The target is an Imm33-like domain-containing protein.

Target sequence: MADDPAALRTQQEALCARHGLQAVEPEEMVAVAMSTLGRMPIYGTRIALSEGDNVSWFFHCGEYSDADDFYQPLHAAHLSTYLPSVLPYLRLPPGARFIIDAAGYEDIWMA

Starting nanobody, numbered sequentially along the chain: QVQLQESGGGLVQPGGSLRLSCAASGFPVSTYNMYWVRQAPGEGREWVSVILSKGGRTYYADSVKGRFTIARDNVKNTLYLLMDSLKSDDTAVYYCAAESYGSLPPTVPDHWGQGTQVTVSS

Modelled complex:
């Protein structure tokens, strides 16, 4: 397990570089649809922050819902416990989207 | 203009099989993430299956794994849902839906068909 923050940052920056993207620091908070954990595939979307907002990353697994309480705030430090597979993608810049699974599927694009 | 038209629904006995079709026009089905979504009477919409544009990878809701198969035919520009071992709980209107890569978060299919009724009854 990569418990070293510098090693994780290096991995995140390498991923961005492989895709020709400049890495962008993640916020301390992310949004996760906690009720969907354990399902596949895993979706990630990073939006541009408006002034006053502190969450750019949105993750869910399998089924999406437009319910007002679908996403819950989560400290990014807790992703290692709840959704570790998204950690390599956290420095993808705003506008980034990805779909991944547990069997090596990976699709990354800019929206 | 993007258009999706479902067909193949009907009445079937428990344990039976059915194939749903979704004819698409205005875009190649291979270029969108394509979904089946169902809605039972008095219920919200339930995601059933997706086939991803990249690589054709498929995923299923737990309630249908092992019984349903999503497939696409790029020549006929048609999405399919092959349903086996049908149960009364599968009774619903089934919708075909398409998600473009340009959708804003949260990611939601942008285009929907009108639905086809599947009824599983003895």
């Amino acid at each position: 397990m990569a418990d070293d923050p510098a090693a994780l940052r290096t991995q995140q920056e390498a991923l961005c570089a492989r895709h020709g993207l400049q890495a962008v620091e993640p916020e301390e908070m992310v949004a996760v649809a906690m009720s969907t954990l354990g399902r596949m595939p895993i979706y990630g979307t990073r939006i541009a922050l408006s002034e006053g907002d502190n969450v750019s990353w949105f993750f869910h697994c399998g089924e999406y819902s437009d319910a007002d309480d679908f996403y819950q705030p989560l400290h990014a430090a807790h992703l290692s416990t709840y959704l570790p597979s998204v950690l390599p993608y956290l420095r993808l810049p705003p506008g980034a989207r990805f779909i991944i699974d547990a069997a090596g599927y990976e699709d990354i694009w800019m929206a | 203009q993007v258009q999706l038209q479902e067909s193949g629904g009907g009445l079937v006995q428990p344990g039976g099989s059915l194939r749903l079709s979704c004819a698409a026009s205005g875009f190649p089905v291979s270029t969108y993430n394509m979904y089946w979504v169902r809605q039972a009477p008095g219920e919200g919409r339930e995601w059933v299956s997706v086939i991803l544009s990249k690589g054709g990878r498929t995923y299923y809701a737990d309630s249908v794994k092992g019984r349903f198969t999503i497939a696409r035919d790029n020549v006929k520009n048609t999405l399919y849902l092959l349903m086996d071992s049908l149960k009364s709980d599968d009774t619903a209107v089934y919708y075909c839906a398409a998600e473009s890569y340009g959708s804003l978060p949260p990611t939601v299919p942008d285009h929907w068909g009108q639905g086809t009724q599947v009824t599983v009854s003895s």

Every structure and every effect on binding described here is predicted by computation, and none has been measured.

## Valine at 106

Valine in place of the binder's Pro106, in CDR3, is predicted to improve binding, and this variant becomes the parent sequence. Proline rests against target Tyr64 and Tyr71, whereas valine keeps only Tyr64, so the benefit probably comes from how the surrounding loop settles.

Binder Thr107 gains contact with target Tyr43, and the backbone hydrogen bond to target Arg97 passes from binder Ser103 to Leu104. In exchange, binder Pro105 leaves target Thr45, and binder Tyr101 loses its backbone hydrogen bond to target Trp109.

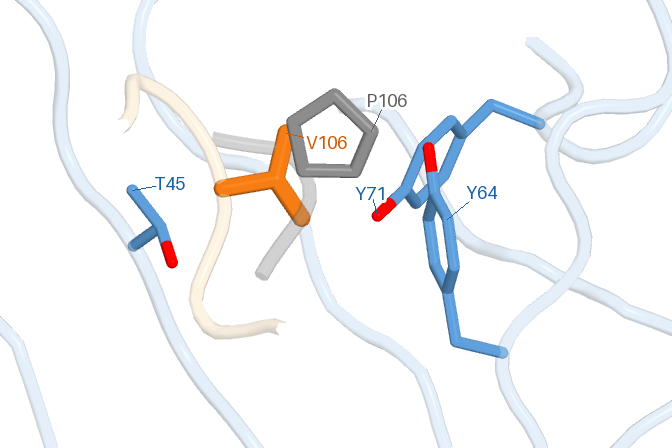
Valine in place of Pro106 near target Thr45, Tyr64 and Tyr71, with the old side chain gray, the new one orange and target residues blue. Here and below, any dashes link polar atoms that lie close in one sampled model; only those that persist from model to model count as bonds in the text.

## Tryptophan at 101

With tryptophan in place of Tyr101 in CDR3, predicted binding is weaker, so tyrosine stays. Both rings lie against target Asp107 and Trp109, but only tyrosine hydrogen bonds to the aspartate. The larger aromatic surface apparently does not make up for that polar contact.

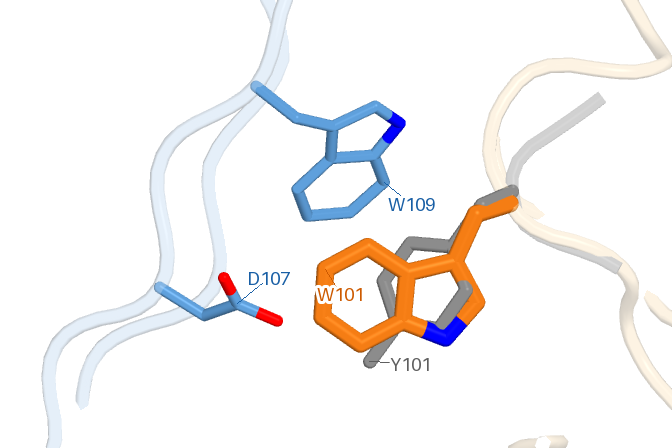
Tryptophan in place of Tyr101, beside target Asp107 and Trp109.

## Leucine at 59

Leucine in place of Tyr59 in CDR2 comes out far behind in the prediction. Tyrosine sits against target Met40, Pro41 and Asp101 and hydrogen bonds to that aspartate. Leucine is shorter and has no hydroxyl, which may account for the loss, although the variant cannot be placed reliably enough to read its contacts.

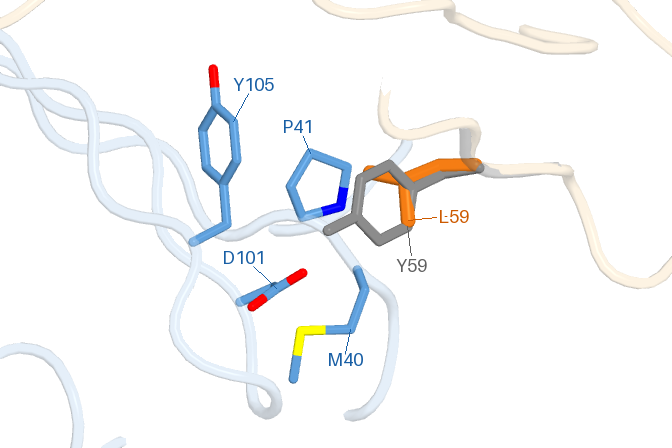
Leucine in place of Tyr59, laid onto the parent's pose, with target Met40, Pro41, Asp101 and Tyr105.

## Serine at 54

Serine in place of Lys54, also in CDR2, is predicted to impair binding severely. Lysine runs along target Tyr105 and Asp107 and hydrogen bonds to the backbone of target Glu106. No dependable binding geometry emerges for the variant. Serine probably lacks the reach for these contacts, and it also removes a positive charge from an acidic neighborhood.

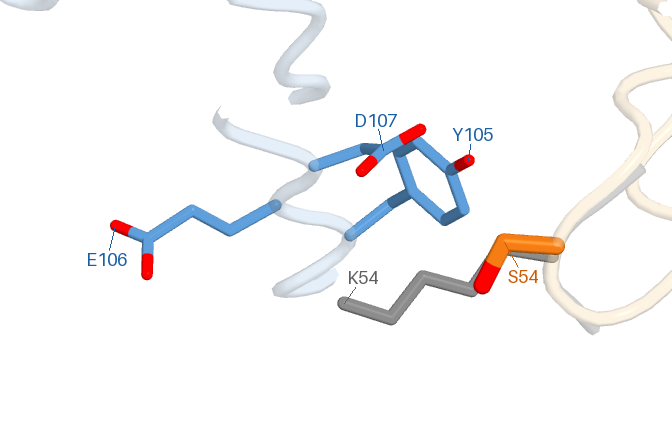
Serine in place of Lys54, near target Tyr105, Glu106 and Asp107.

## Asparagine at 52

Predicted binding is much weaker with asparagine in place of Leu52 in CDR2. Leucine covers a hydrophobic patch formed by target Ile99 and Tyr105. Asparagine is roughly as large, but its amide is costly to bury without hydrogen bond partners. That is a plausible cause, though how this variant sits on the target is uncertain.

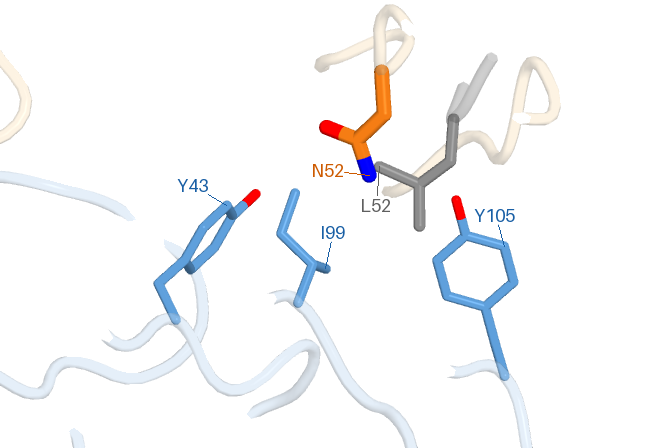
Asparagine in place of Leu52, with target Tyr43, Ile99 and Tyr105.

## Arginine at 101

Arginine in place of the binder's Tyr101 comes out far ahead in the prediction and is carried forward. The hydrogen bond to target Asp107 gives way to a salt bridge. Arginine still leans on target Trp109, and its backbone now hydrogen bonds to that residue too.

A long, positive side chain seems well suited to a site where a carboxylate adjoins an aromatic ring. Elsewhere, binder Val106 picks up target Phe58, while binder Lys54 stops packing against target Tyr105.

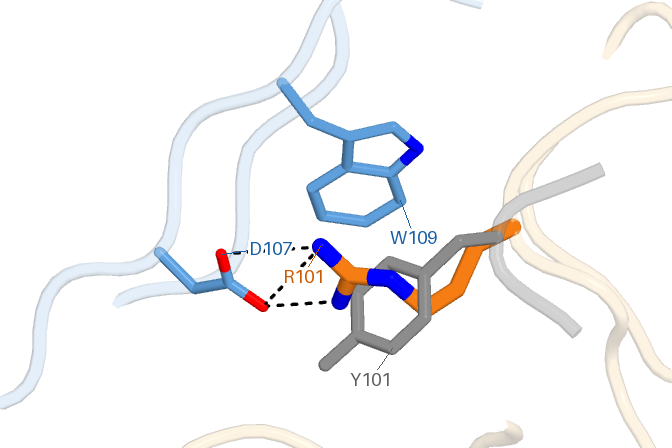
Arginine in place of Tyr101, beside target Asp107 and Trp109.

## Arginine at 59

With arginine in place of the binder's Tyr59, predicted binding is far weaker than for the new parent sequence. The contacts with target Met40, Pro41 and Asp101 disappear, and the nanobody is modelled in a different pose, where arginine meets target His19 and Gly20 and hydrogen bonds to the backbone of target Arg18.

Although arginine could in principle pair with Asp101, it does not here. Together with the leucine variant, this suggests that the site favors both tyrosine's ring and its hydroxyl.

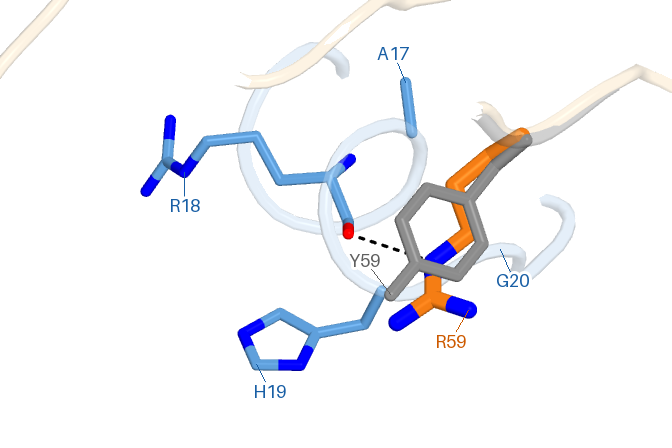
Arginine in place of Tyr59, with the old binder laid onto the new pose near target Ala17, Arg18, His19 and Gly20.

## Proline at 106

Proline in place of the binder's Val106, a return to the starting residue, is predicted to impair binding. Valine touches target Phe58 and Tyr64, while proline lies against target Thr45 and Arg97. Binder Glu99 gains a salt bridge to that arginine, but binder Thr107 loses its packing with target Tyr43 and its hydrogen bonding to Thr45. Proline's constrained backbone may hold the neighboring residue out of position.

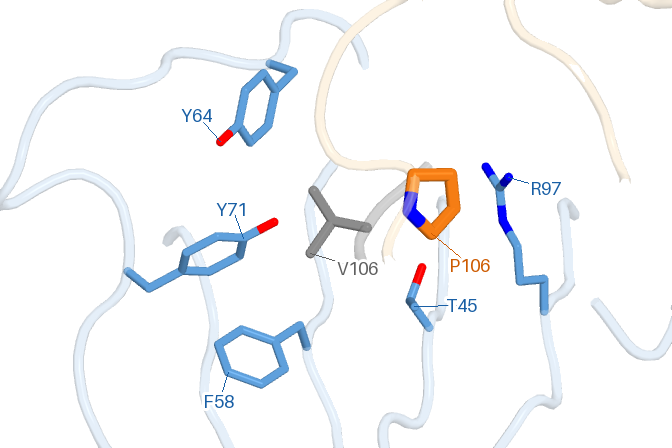
Proline in place of Val106, among target Thr45, Phe58, Tyr64, Tyr71 and Arg97.

## Alanine at 106

Alanine in place of the binder's Val106 leaves predicted binding about unchanged, and the parent sequence keeps valine. The smaller side chain still reaches target Tyr64 but gives up target Phe58. In this arrangement of the loop, valine's extra bulk seems to add little, which fits the idea that its advantage over proline lies in the backbone.

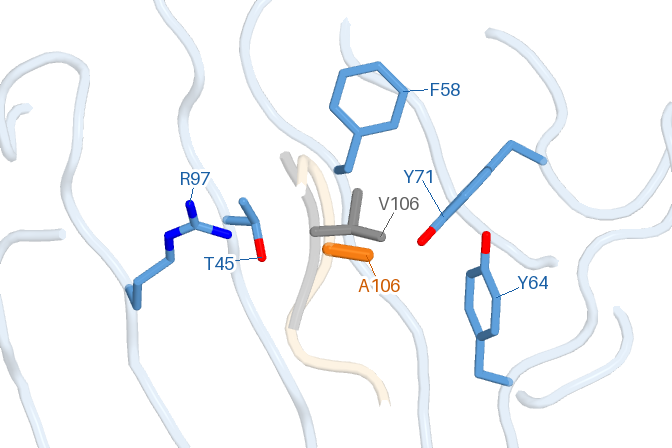
Alanine in place of Val106, among target Thr45, Phe58, Tyr64, Tyr71 and Arg97.

## Methionine at 101

Methionine in place of the binder's Arg101 falls far behind in the prediction. It preserves both the packing and the backbone hydrogen bond with target Trp109, but cannot form the salt bridge to target Asp107. Because methionine is also long and flexible, this is a fairly clean comparison, and it points to charge as the main source of arginine's advantage.

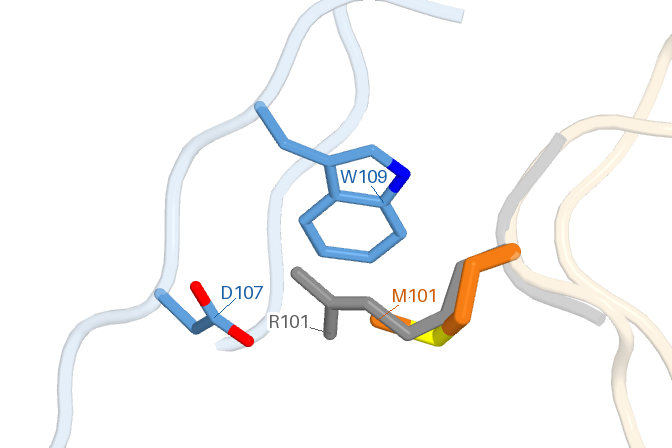
Methionine in place of Arg101, beside target Asp107 and Trp109.

## Isoleucine at 101

Isoleucine in place of the binder's Arg101 is predicted to impair binding greatly. The modelled complex is too uncertain to show whether any contact with target Trp109 survives. An uncharged side chain cannot replace the salt bridge to target Asp107 in any case, and branching close to the backbone may be a further handicap.

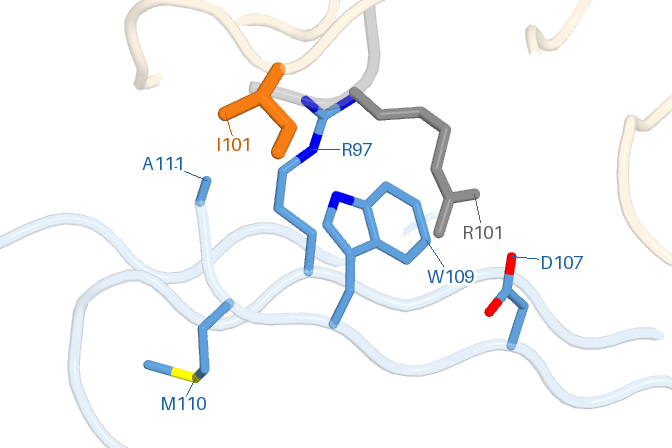
Isoleucine in place of Arg101, with target Arg97, Asp107, Trp109, Met110 and Ala111.

## Valine at 35

Valine in place of Tyr35 in CDR1 gives weaker predicted binding. Tyrosine hydrogen bonds to target Tyr43, whereas the short, nonpolar valine makes no consistent contact with the target. Binder Thr107 also loses a hydrogen bond to target Thr45, so the tyrosine may help support CDR3 as well.

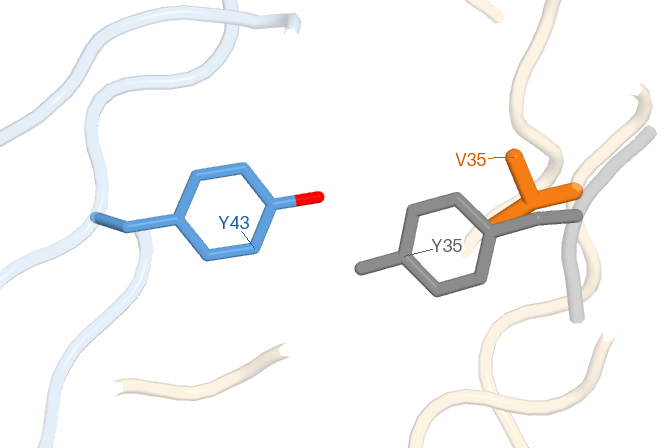
Valine in place of Tyr35, near target Tyr43.

## Glycine at 107

Glycine in place of Thr107 in CDR3 gives stronger predicted binding and joins the parent sequence. Threonine contacts target Tyr43 and Trp109 and hydrogen bonds to target Thr45 through both side chain and backbone. Glycine only grazes target Tyr43, His60 and Tyr64, so its own contacts do not explain the gain.

The likelier cause is a shift in the loop. Binder Val106 leaves target Phe58 and Tyr64 to nestle among target Tyr43, Arg97, Ile99 and Trp109, with a backbone hydrogen bond to Thr45. Small, flexible glycine seems to let valine take over much of threonine's former site. Binder Pro105 also gains target Thr45 and Tyr64, and the backbone of framework Trp47 hydrogen bonds to target Glu63, while binder Tyr35 loses its bond to Tyr43.

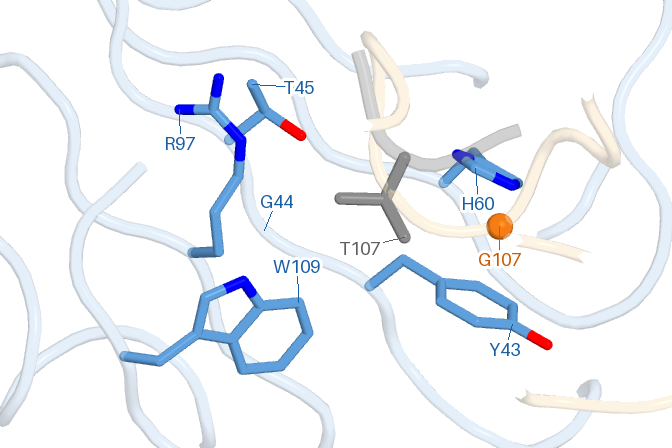
Glycine in place of Thr107, with target Tyr43, Gly44, Thr45, His60, Arg97 and Trp109.

## Proline at 106, next to Gly107

In the glycine-containing parent sequence, proline in place of Val106 comes out far behind in the prediction. Proline touches the same target residues, Tyr43, Arg97, Ile99 and Trp109, but the backbone hydrogen bond to target Thr45 is gone. Proline has no amide hydrogen to donate, a likely reason for the penalty. Binder Tyr35 regains its hydrogen bond to Tyr43 without making up the difference.

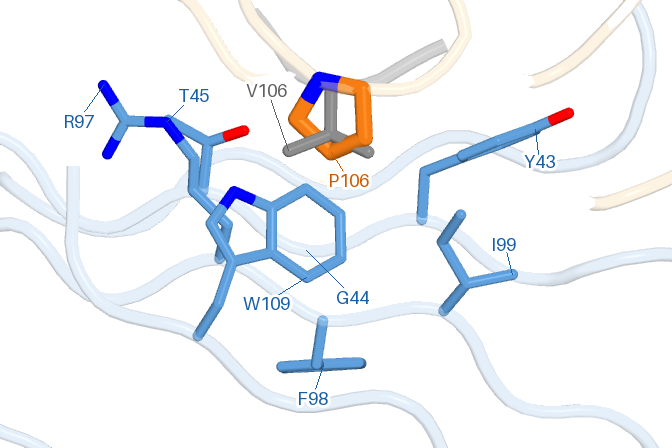
Proline in place of Val106, with target Tyr43, Thr45, Arg97, Ile99 and Trp109.

## Histidine at 106

Predicted binding is much weaker with histidine in place of the binder's Val106. Histidine keeps target Tyr43, Ile99 and Trp109, but loses target Arg97 and the backbone hydrogen bond to target Thr45. Binder Pro105 also slips off Thr45, though binder Tyr35 again bonds to Tyr43. The larger, more polar ring may fit this site poorly and keep the backbone from approaching Thr45.

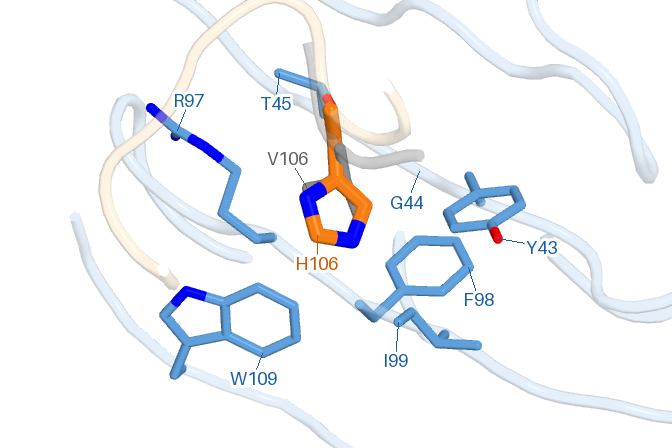
Histidine in place of Val106, with target Tyr43, Thr45, Arg97, Ile99 and Trp109.

## Methionine at 105

Methionine in place of Pro105 in CDR3 is predicted to improve binding, and the substitution is kept. The residue stays against target Thr45 and trades target Tyr64 for Phe58. The backbones of binder Ser103 and Leu104 now hydrogen bond to target Arg97, while binder Trp47 loses its backbone bond to target Glu63. The gain could come from methionine fitting against the phenyl ring, from a less constrained loop, or from both.

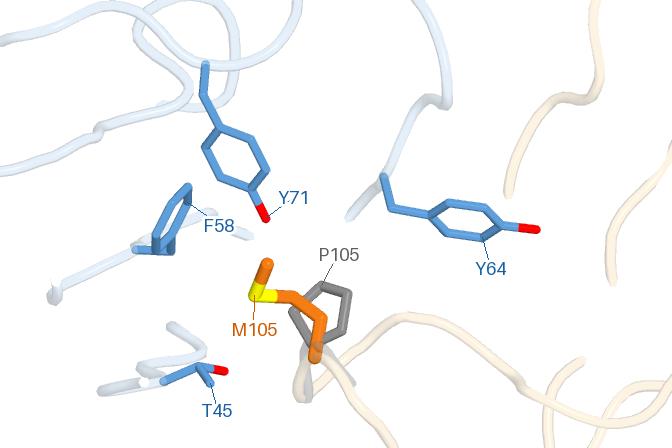
Methionine in place of Pro105, near target Thr45, Phe58, Tyr64 and Tyr71.

## Phenylalanine at 52

Phenylalanine in place of the binder's Leu52 comes out behind in the prediction, so leucine stays. The ring retains target Ile99 and Tyr105 and adds target Pro41 and Tyr43, but binder Trp47 loses touch with target Gly62. The contacts do not clearly explain the result, although the extra bulk may hinder the fit nearby.

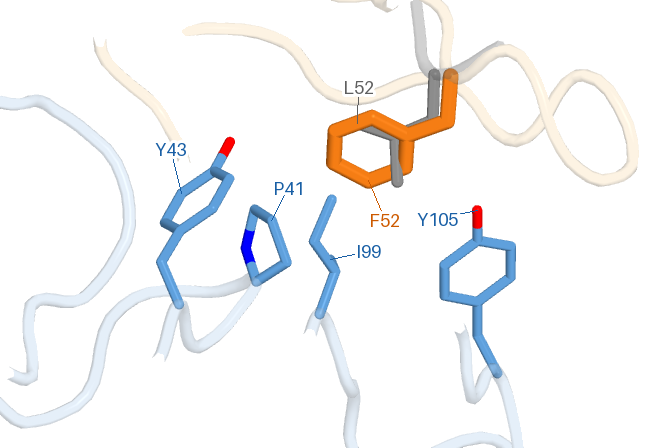
Phenylalanine in place of Leu52, with target Pro41, Tyr43, Ile99 and Tyr105.

## What the predictions favor

The best design overall is the variant that adds Met105 to Arg101, Val106 and Gly107. Its predicted binding is far stronger than that of the starting nanobody, and its interface is modelled with confidence.

Final sequence: QVQLQESGGGLVQPGGSLRLSCAASGFPVSTYNMYWVRQAPGEGREWVSVILSKGGRTYYADSVKGRFTIARDNVKNTLYLLMDSLKSDDTAVYYCAAESRGSLMVGVPDHWGQGTQVTVSS

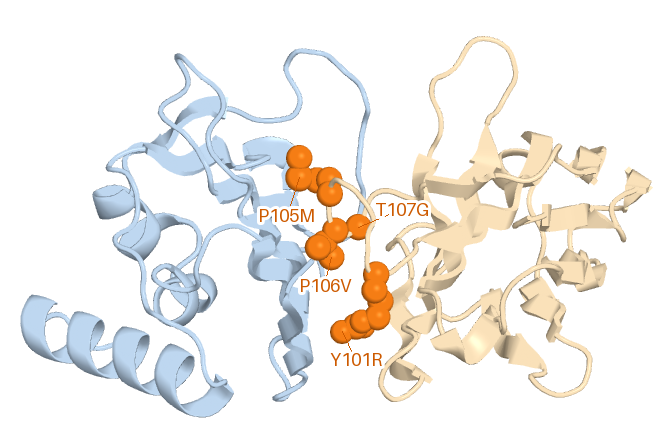
The final complex, with the target pale blue, the binder pale orange and the side chains that differ from the start shown as orange spheres.

In CDR3, the predictions favor a long, positive side chain at 101, where arginine pairs with target Asp107 and lies against target Trp109. They also favor methionine at 105 against target Thr45 and Phe58, a compact hydrophobic residue at 106, and glycine at 107. That combination seats binder Val106 among target Tyr43, Arg97, Ile99 and Trp109, with the loop's backbone hydrogen bonded to target Thr45 and Arg97.

In CDR2, the preference is for a medium-sized aliphatic residue at 52 over target Ile99 and Tyr105, lysine at 54 beside target Glu106 and Asp107, and tyrosine at 59 against target Met40, Pro41 and Asp101. Tyrosine is also preferred to valine at binder position 35, although that comparison predates Gly107. Binder Arg57 forms a salt bridge with target Asp101, binder Trp47 covers target Gly62 and Glu63, and binder Val108 meets target Tyr64, but no variant tests these positions.

The predictions argue against uncharged residues at binder position 101, proline or histidine at 106, asparagine or phenylalanine at 52, serine at 54, and leucine or arginine at 59. Touching more of the target is not enough by itself, so judge each substitution also by what it does to the neighboring residues and their backbone hydrogen bonds.